Reading a minibinder interface on a cyanobacterial hydrolase domain

The target is an AB hydrolase-1 domain-containing protein from Cyanophyceae, and the sequence used may be one domain of it.

Target: MNEVVVLKSQLTNHRVDLQDCTIFYQQSRLESSSIPILFLHGWGISTEPYTEVLKLLALYHTIIAPDLPSFGRSTYSELIPDYVSYSKFLLSFLEVLDLQQFHVVGHSFGGGIAITLSTFVR

Starting design, a minibinder of 69 residues: QIYIFISGNFALVTQPDDEAEVELLKGLAELMEEIEDADDGDDEEKEELLKKLEKVLERHYEENKKKKQ

In silico complex, binder last:
Amino acid sequence: MNEVVVLKSQLTNHRVDLQDCTIFYQQSRLESSSIPILFLHGWGISTEPYTEVLKLLALYHTIIAPDLPSFGRSTYSELIPDYVSYSKFLLSFLEVLDLQQFHVVGHSFGGGIAITLSTFVR
Amino acid sequence: QIYIFISGNFALVTQPDDEAEVELLKGLAELMEEIEDADDGDDEEKEELLKKLEKVLERHYEENKKKKQ
């Protein structure tokens, strides 16, 4: 009964098929009530450069960090490269993961997506 | 209420219930920008910033634990 009280959160790798695209994402899981953080990388990169920061955040928060369509370990997508198209894609991603409440942190292009995404959610 | 905070190339969008959480998240965005800036430079500077981030997170978790008591 008392064996799993102190497990350090750890980023694990996942894949999900969505809209003819396979999305790679890293996820941590905490049993705490902390609100998850959705992390969005910038144009031309992936989540890999952020691994050290994401690992630290994962000690205290549930982290969800996808490689955006056409980047990193995610498959190619014909999405128009703008904030609205990527934000709408992320709405579907969030629905598949059943993520109802979250913080969004975005770098550069991912920051624009984060702001745009906020206009579509409550 | 939605809070939008921008630090350099990072944007944070959040809707927290609690002012301490907002301050934590703002500090995280600022530290993440500093860590990114250090990534091209001195590994020792980057390591120090990562330790600072860890302390900020740990302090916040302990404060939240006290509030729940």
């Amino acid at each position: 009964m008392n064996e799993v009280v102190v497990l350090k959160s750890q980023l694990t790798n996942h894949r999900v098929d969505l809209q003819d695209c396979t999305i790679f994402y890293q996820q941590s899981r905490l049993e705490s009530s902390s609100i998850p953080i959705l992390f969005l990388h910038g144009w031309g990169i992936s989540t890999e450069p952020y691994t050290e920061v994401l690992k630290l955040l994962a000690l205290y928060h549930t982290i969800i960090a996808p490689d955006l369509p056409s980047f990193g370990r995610s498959t190619y997508s014909e999405l128009i490269p703008d904030y609205v198209s990527y934000s709408k894609f992320l709405l579907s991603f969030l629905e598949v993961l059943d993520l109802q409440q979250f913080h969004v942190v975005g770098h550069s292009f991912g920051g624009g997506i984060a702001i745009t995404l906020s206009t579509f959610v409550r | 209420q939605i809070y939008i905070f921008i630090s350099g190339n990072f944007a944070l969008v959040t809707q927290p219930d609690d002012e301490a959480e907002v301050e934590l998240l703002k500090g995280l965005a600022e530290l993440m920008e500093e860590i990114e800036d250090a990534d091209d430079g001195d590994d020792e500077e980057k390591e120090e910033l990562l330790k600072k981030l860890e302390k900020v997170l740990e302090r916040h978790y302990e404060e939240n634990k006290k509030k729940k008591q």

Every structure here is computed, and so is every verdict on binding; nothing comes from measurement.

The binder's second strand lies along a target strand, with binder N9, A11 and V13 forming backbone hydrogen bonds to target S108, G106 and V104. Binder T14 and E21 hydrogen bond to target H103. The binder's first helix covers target F39, V53, L57 and V105, while its second rests against target E52, L56, L57 and Y60. Each mutant is built on the running best, initially this design, and compared with it.

1. What does L12Y do in the binder's second strand? Prediction: Computed binding goes down. Binder L12 only grazes target V104 and V105, and with tyrosine the complex has no reliable placement. A large aromatic ring may fit poorly beside the paired strands. The starting design remains the running best.

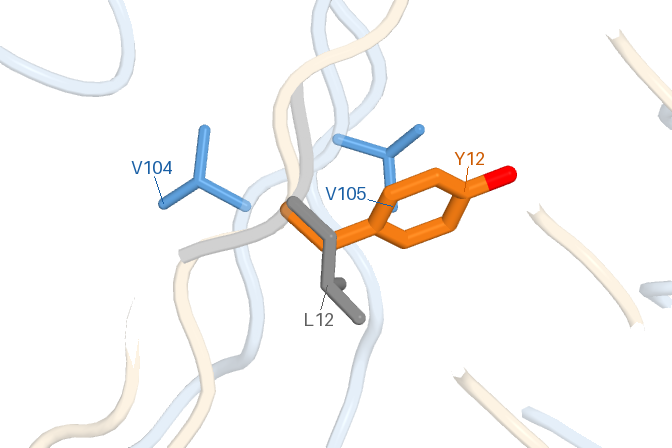
Close-up of L12Y with target V104 and V105, showing the old side chain in gray, the new one in orange and target residues in blue. Each close-up shows one of several predicted models, with close polar atoms joined by dashes; only those that persist from model to model count as bonds in the text.

2. How does E21R + E36D + K46R fare in the binder's helices? Prediction: The set is predicted to be damaging and is dropped. Beforehand, binder E21 hydrogen bonds to target H103, binder E36 to target H107, and binder K46 forms a salt bridge with target E52. The mutant cannot be placed with confidence. Reversing the charge at 21 is the most drastic change, but its effect is not isolated.

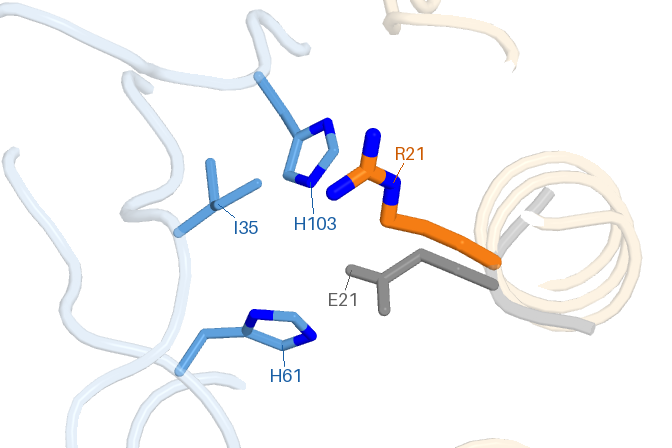
Close-up of E21R with target I35, H61 and H103.

3. What follows from L28V in the binder's first helix? Prediction: The mutant is predicted to bind better and becomes the running best. Leucine and valine both rest against target L57, so the contacts do not explain the gain. The shorter hydrophobic side chain may simply fit more comfortably.

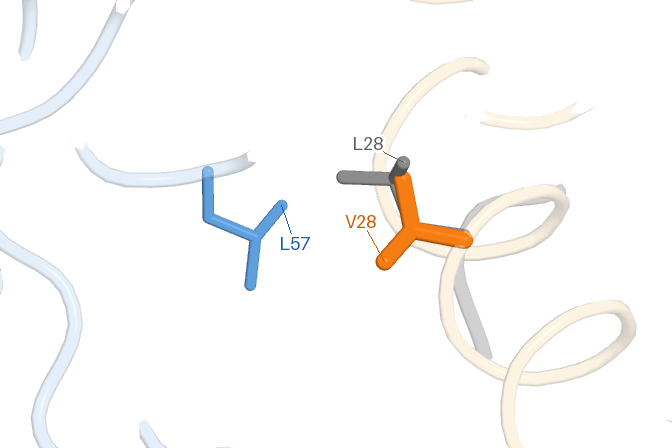
Close-up of L28V with target L57.

4. What happens with L57Y in the binder's second helix? Prediction: Computed binding is about the same, and leucine stays. Tyrosine keeps target L57 and Y60, gives up target L56 and gains a hydrogen bond to target H61. Binder L50 picks up target V53, but binder Y61 loses its own bond to target H61, and binder F10 and V28 each lose a contact. Gains and losses appear to cancel.

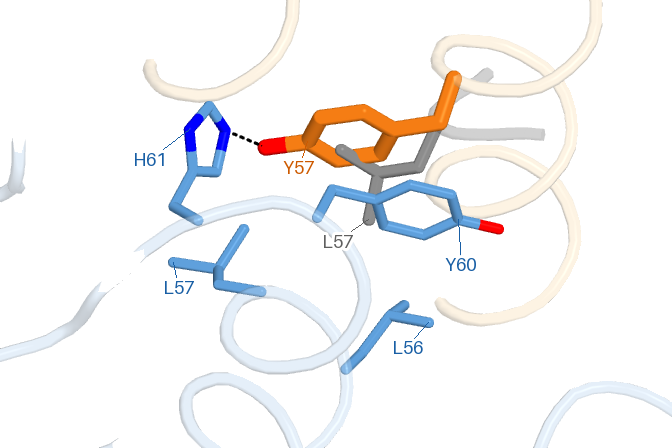
Close-up of the binder's L57Y with target L56, L57, Y60 and H61.

5. What is the effect of A11V + V13F + Y61W? Prediction: The trio is predicted to destabilize the complex severely and is discarded. Binder A11 and V13 pair with the target strand, their side chains meeting target G111, A114 and I115, while binder Y61 meets target Y60 and H61. With all three enlarged, no dependable pose emerges. Crowding is plausible, though no single replacement can be blamed.

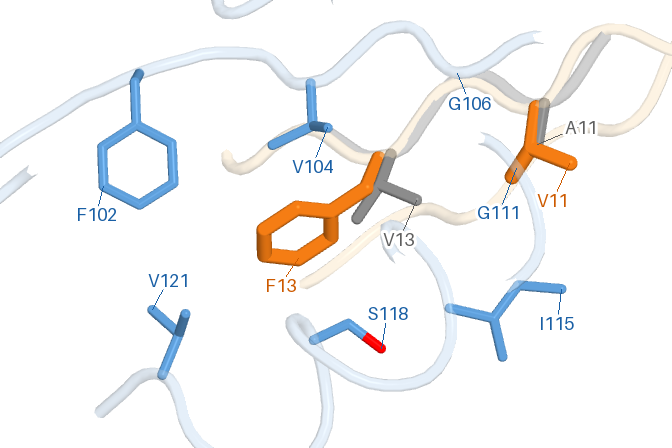
Close-up of V13F and A11V with target F102, V104, G106, G111, I115, S118 and V121.

6. How does the complex respond to F10Q in the second strand? Prediction: Computed binding falls sharply, so F10 stays. Its ring lies against target Y50 and H107, whereas the glutamine mutant has no trustworthy pose. This patch probably needs a nonpolar surface, which an amide supplies poorly.

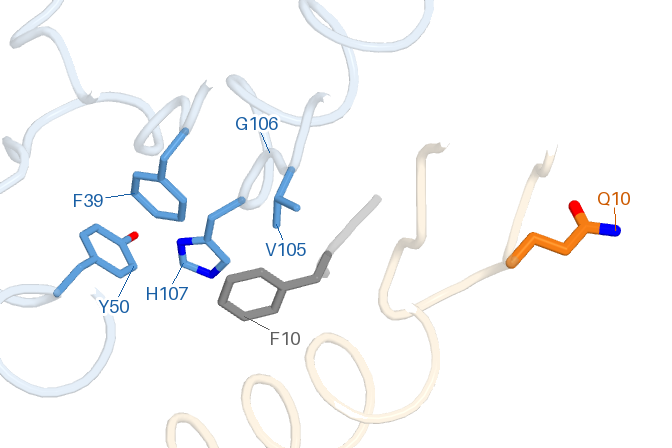
Close-up of F10Q, laid onto the earlier design's pose, with target F39, Y50, V105, G106 and H107.

7. What comes of T14E at the end of that strand? Prediction: The mutant is predicted to bind worse and is set aside. Threonine both touches and hydrogen bonds to target H103; glutamate only touches it. Elsewhere, binder I6 gains target I115 and binder F10 loses target Y50. The long acidic side chain seems less suited to this spot than compact threonine.

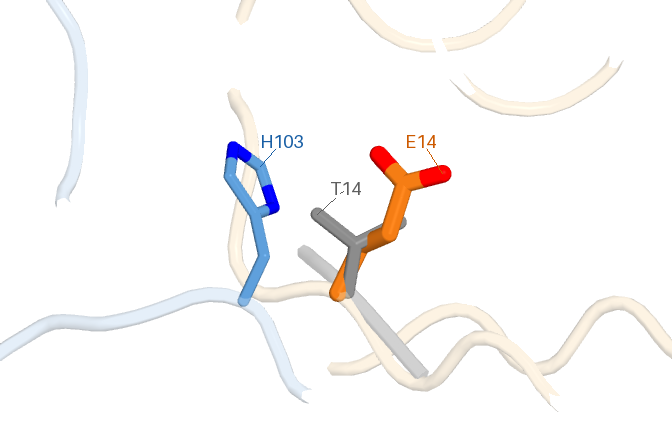
Close-up of T14E with target H103.

8. What does I2P do near the binder's N-terminus? Prediction: It is predicted to be advantageous and joins L28V in the running best. Both side chains sit against target S118, so no new contact accounts for the result. Proline restricts the backbone and might steady this loop.

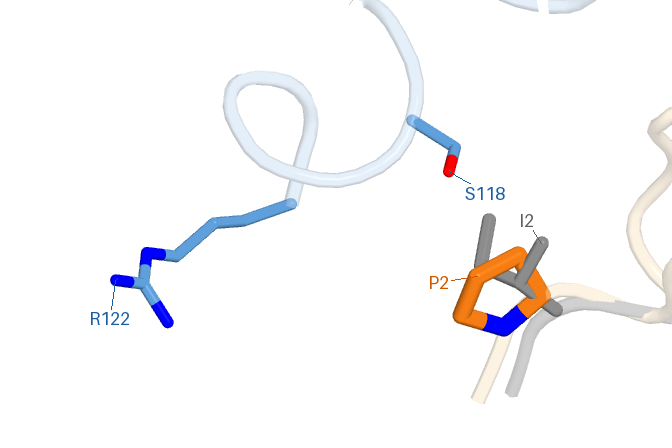
Close-up of I2P with target S118 and R122.

9. How does E36M fare in the first helix? Prediction: It is predicted to be tolerated, without a gain, so glutamate stays. Binder E36 touches and hydrogen bonds to target H107. Methionine lies against target Y50 instead, and binder F10 loses its contact with that ring. The hydrogen bond therefore looks dispensable, at least when other packing takes its place.

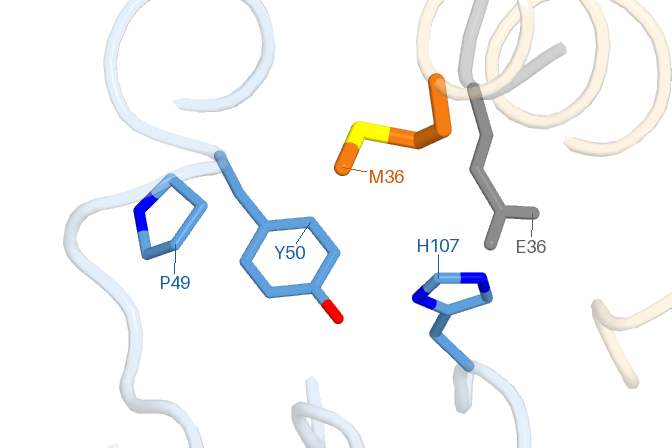
Close-up of E36M with target P49, Y50 and H107.

10. What is the result of L24S in the same helix? Prediction: Computed binding goes down, and leucine is kept. Binder L24 only brushes target H61, and serine makes no lasting target contact. Binder Y61 also loses its packing and hydrogen bond with target H61, suggesting that the leucine helps support a neighboring contact.

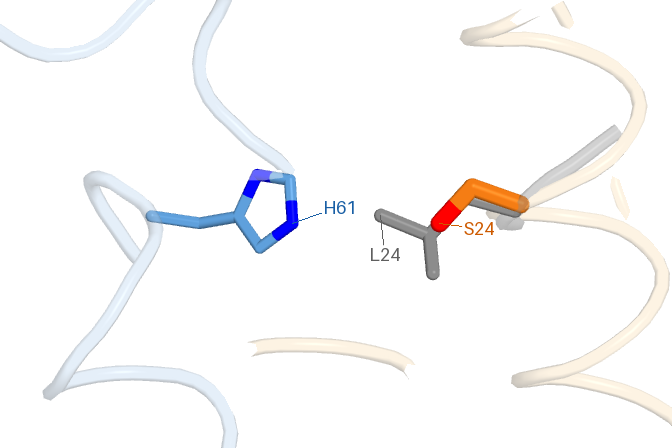
Close-up of L24S with target H61.

11. What about L25A, the next position along? Prediction: It is predicted to be severely damaging and is not kept. Binder L25 presses against target H103, and with alanine the binder cannot be positioned reliably. A methyl group is probably too short to fill the space between this helix and the target.

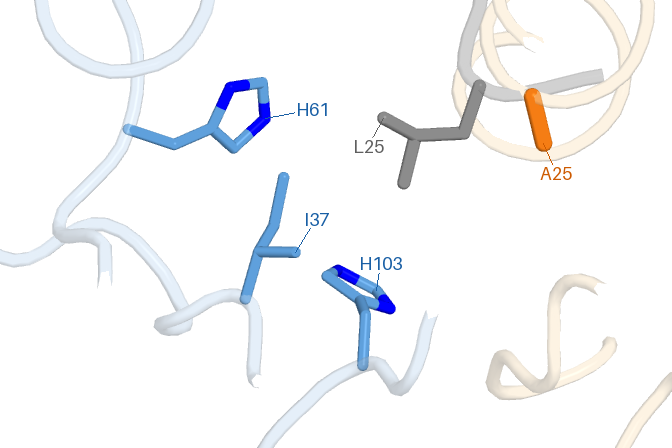
Close-up of L25A with target I37, H61 and H103.

12. How does A11V + Q15M + L25M compare? Prediction: The set is predicted to stabilize the complex, and all three enter the running best. Binder V11 retains the backbone bond to target G106 and the contact with G111, and adds I115. Binder M25 keeps target H103 and adds I37, while loop position 15 has no steady target contact before or after. Binder E21 gains a bond to the backbone of target I35, although binder E47 now sits near the like charge of target E52. Fuller hydrophobic packing may explain the gain, but the credit cannot be divided. Valine at 11 evidently can fit, despite mutant 5.

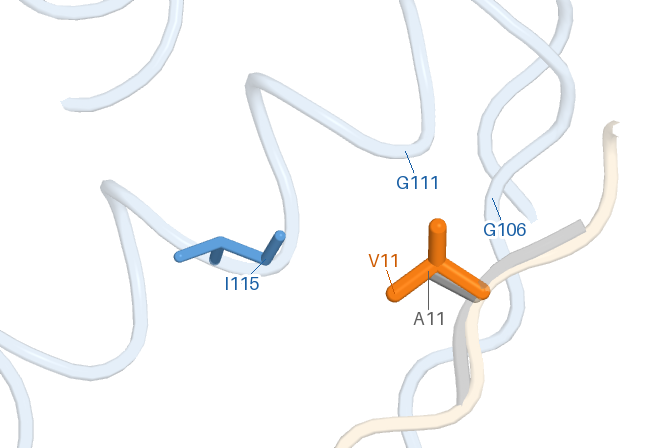
Close-up of A11V with target G106, G111 and I115.

13. What does T14S do in the second strand? Prediction: The mutant is predicted to bind worse, so threonine stays. Serine still touches and hydrogen bonds to target H103, leaving the loss unexplained by contacts. Threonine's branched shape favors strands, an advantage that both serine and the earlier glutamate lack.

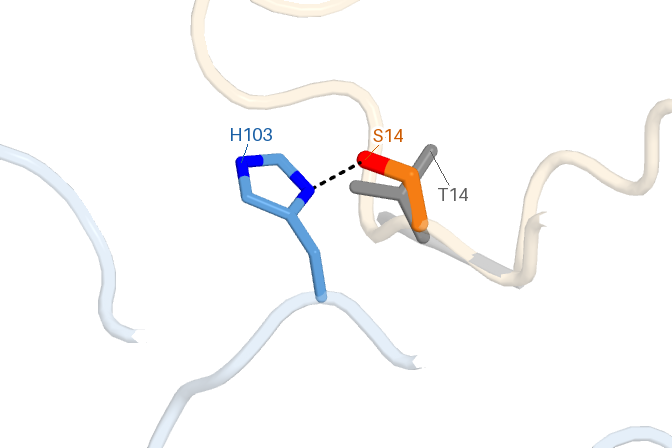
Close-up of T14S with target H103.

14. What happens with L12I in that strand? Prediction: It is predicted to destabilize the complex and is dropped. Leucine lightly touches target H103, V104 and V105, while isoleucine packs more firmly on V105. However, binder V13 loses target I115, and binder E21 loses its bond to the backbone of target I35. Together with L12Y, this suggests a position sensitive to shape.

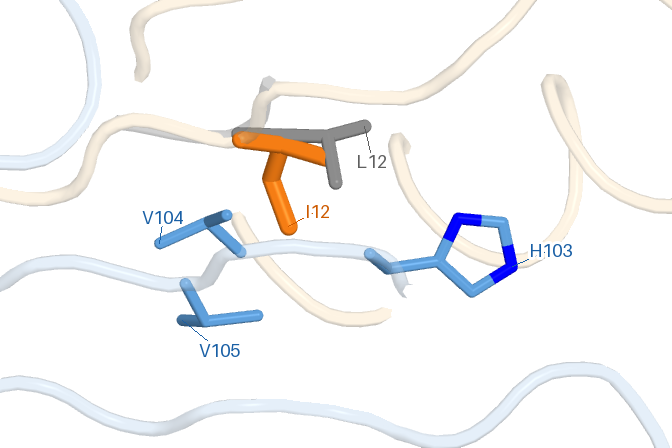
Close-up of L12I with target H103, V104 and V105.

15. How does E21V fare in the first helix? Prediction: Computed binding drops steeply, and E21 is retained. Glutamate hydrogen bonds to target H103 and the backbone of target I35; valine merely touches H103. Binder M15 gains a backbone bond to that histidine, but binder T14 loses its bond there, binder M25 its packing, and binder V13 its contact with target I115. The carboxylate appears to organize this region, which would also fit mutant 2.

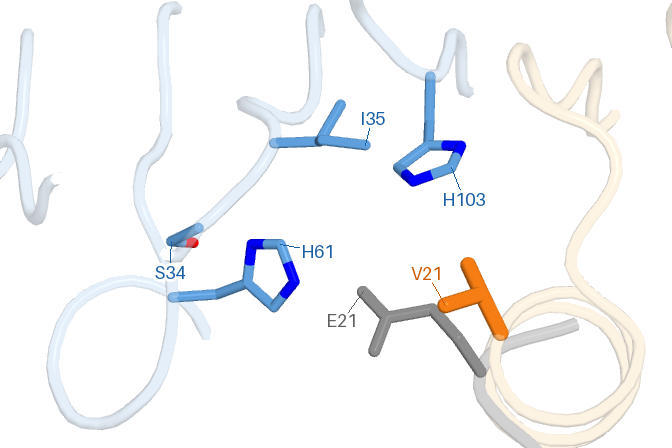
Close-up of E21V with target S34, I35, H61 and H103.

16. What is the effect of N9R + F10H + L24E? Prediction: This mutant is predicted to bind far worse and is discarded. Binder R9 preserves the loop's backbone bond to target S108. Binder H10 keeps target H107 but loses Y50. Binder E24 turns a faint touch on target H61 into a hydrogen bond, while binder Y61 loses its hold on that residue. Polar side chains at 10 and 24 echo mutants 6 and 10, though their shares here are unknown.

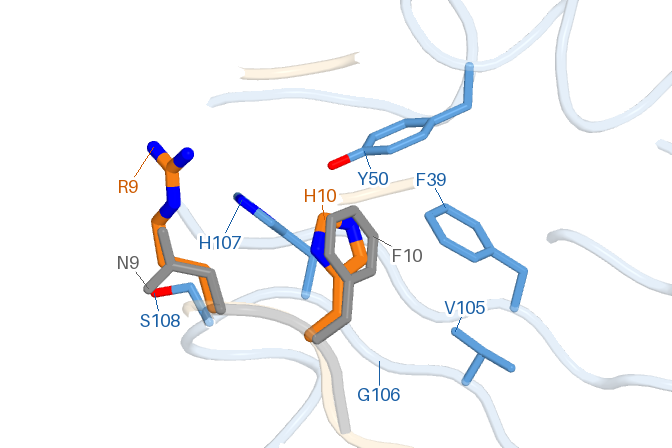
Close-up of F10H and N9R with target F39, Y50, V105, G106, H107 and S108.

17. What follows from F10M + E54R + N64R? Prediction: Computed binding goes up, and all three are carried forward. Binder M10 keeps target H107 and trades Y50 for V105. In the second helix, binder R54 rests on target L56 as glutamate did, and binder R64 newly grazes target S33 and S34. Binder E21 loses its bond to target I35, and binder L50 loses target L56. No replacement is isolated, but position 10 apparently need not be aromatic: nonpolar methionine is accommodated.

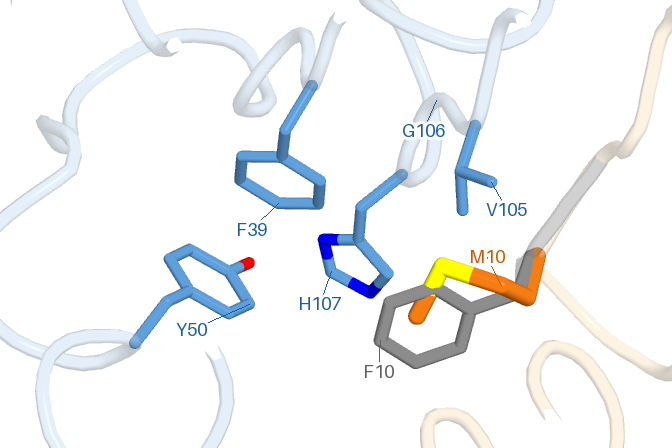
Close-up of F10M with target F39, Y50, V105, G106 and H107.

18. How does A29V + K46R + K55E fare in the binder's helices? Prediction: Computed binding is essentially unchanged, so the running best stands. None of these positions has a steady target contact beforehand. Binder V29 now meets target V105, binder R46 forms a salt bridge with target E52, and binder E55 remains out of contact. Binder M32 gains target L57, but binder V28 loses it and binder L57 loses target L56, perhaps offsetting the additions.

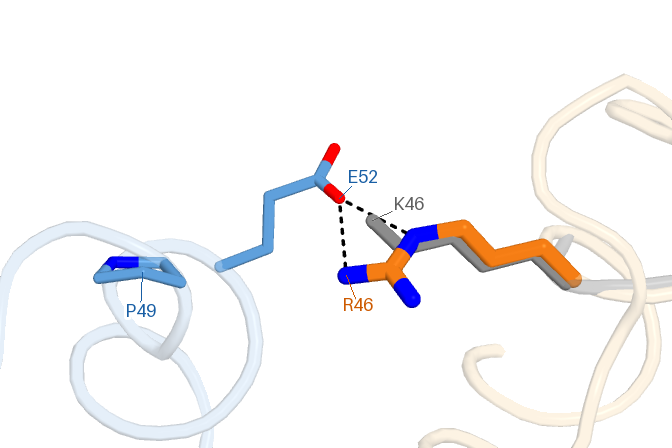
Close-up of K46R with target P49 and E52.

The overall best is mutant 17, which carries I2P + F10M + A11V + Q15M + L25M + L28V + E54R + N64R. It is predicted to bind far better than the starting design, with a confidently modelled interface.

Final design: QPYIFISGNMVLVTMPDDEAEVELMKGVAELMEEIEDADDGDDEEKEELLKKLRKVLERHYEERKKKKQ

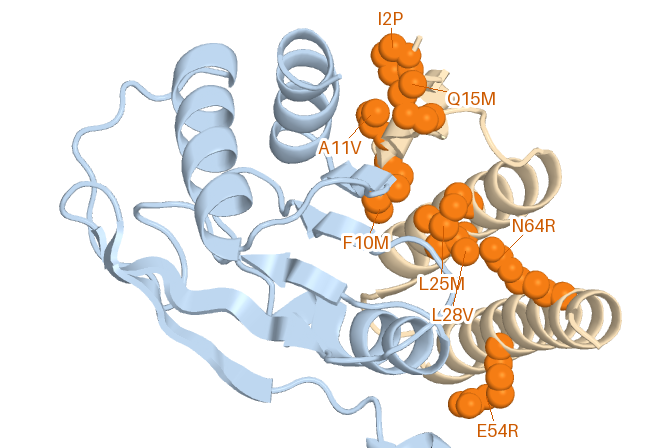
The whole final complex, with the target in pale blue, the binder in pale orange and side chains that differ from the start as orange spheres.

For this target, the predictions favor a strand that pairs through binder positions 9, 11 and 13 with target S108, G106 and V104. Compact hydrophobic side chains at binder 11 and 13, both valine in the best design, suit the surface around target G111, A114 and I115. Position 10 favors a sizeable nonpolar residue, phenylalanine or methionine, beside target H107, and position 12 prefers leucine to either alternative tried.

Around target H103, the favored binder residues are threonine at 14, glutamate at 21 and a long hydrophobic side chain at 25. Valine at binder 28 and proline at 2 each improve computed binding. Binder M32, I35, L50, L53 and L57 cover the hydrophobic face that includes target V53, L56 and L57, while binder Y61 engages target Y60 and H61, apparently supported by binder L24.

The predictions argue against polar side chains at binder 10 and 24, shortening 25 to alanine, removing the carboxylate at 21, and enlarging 11, 13 and 61 together. An added hydrogen bond or salt bridge is best judged alongside the contacts lost around it.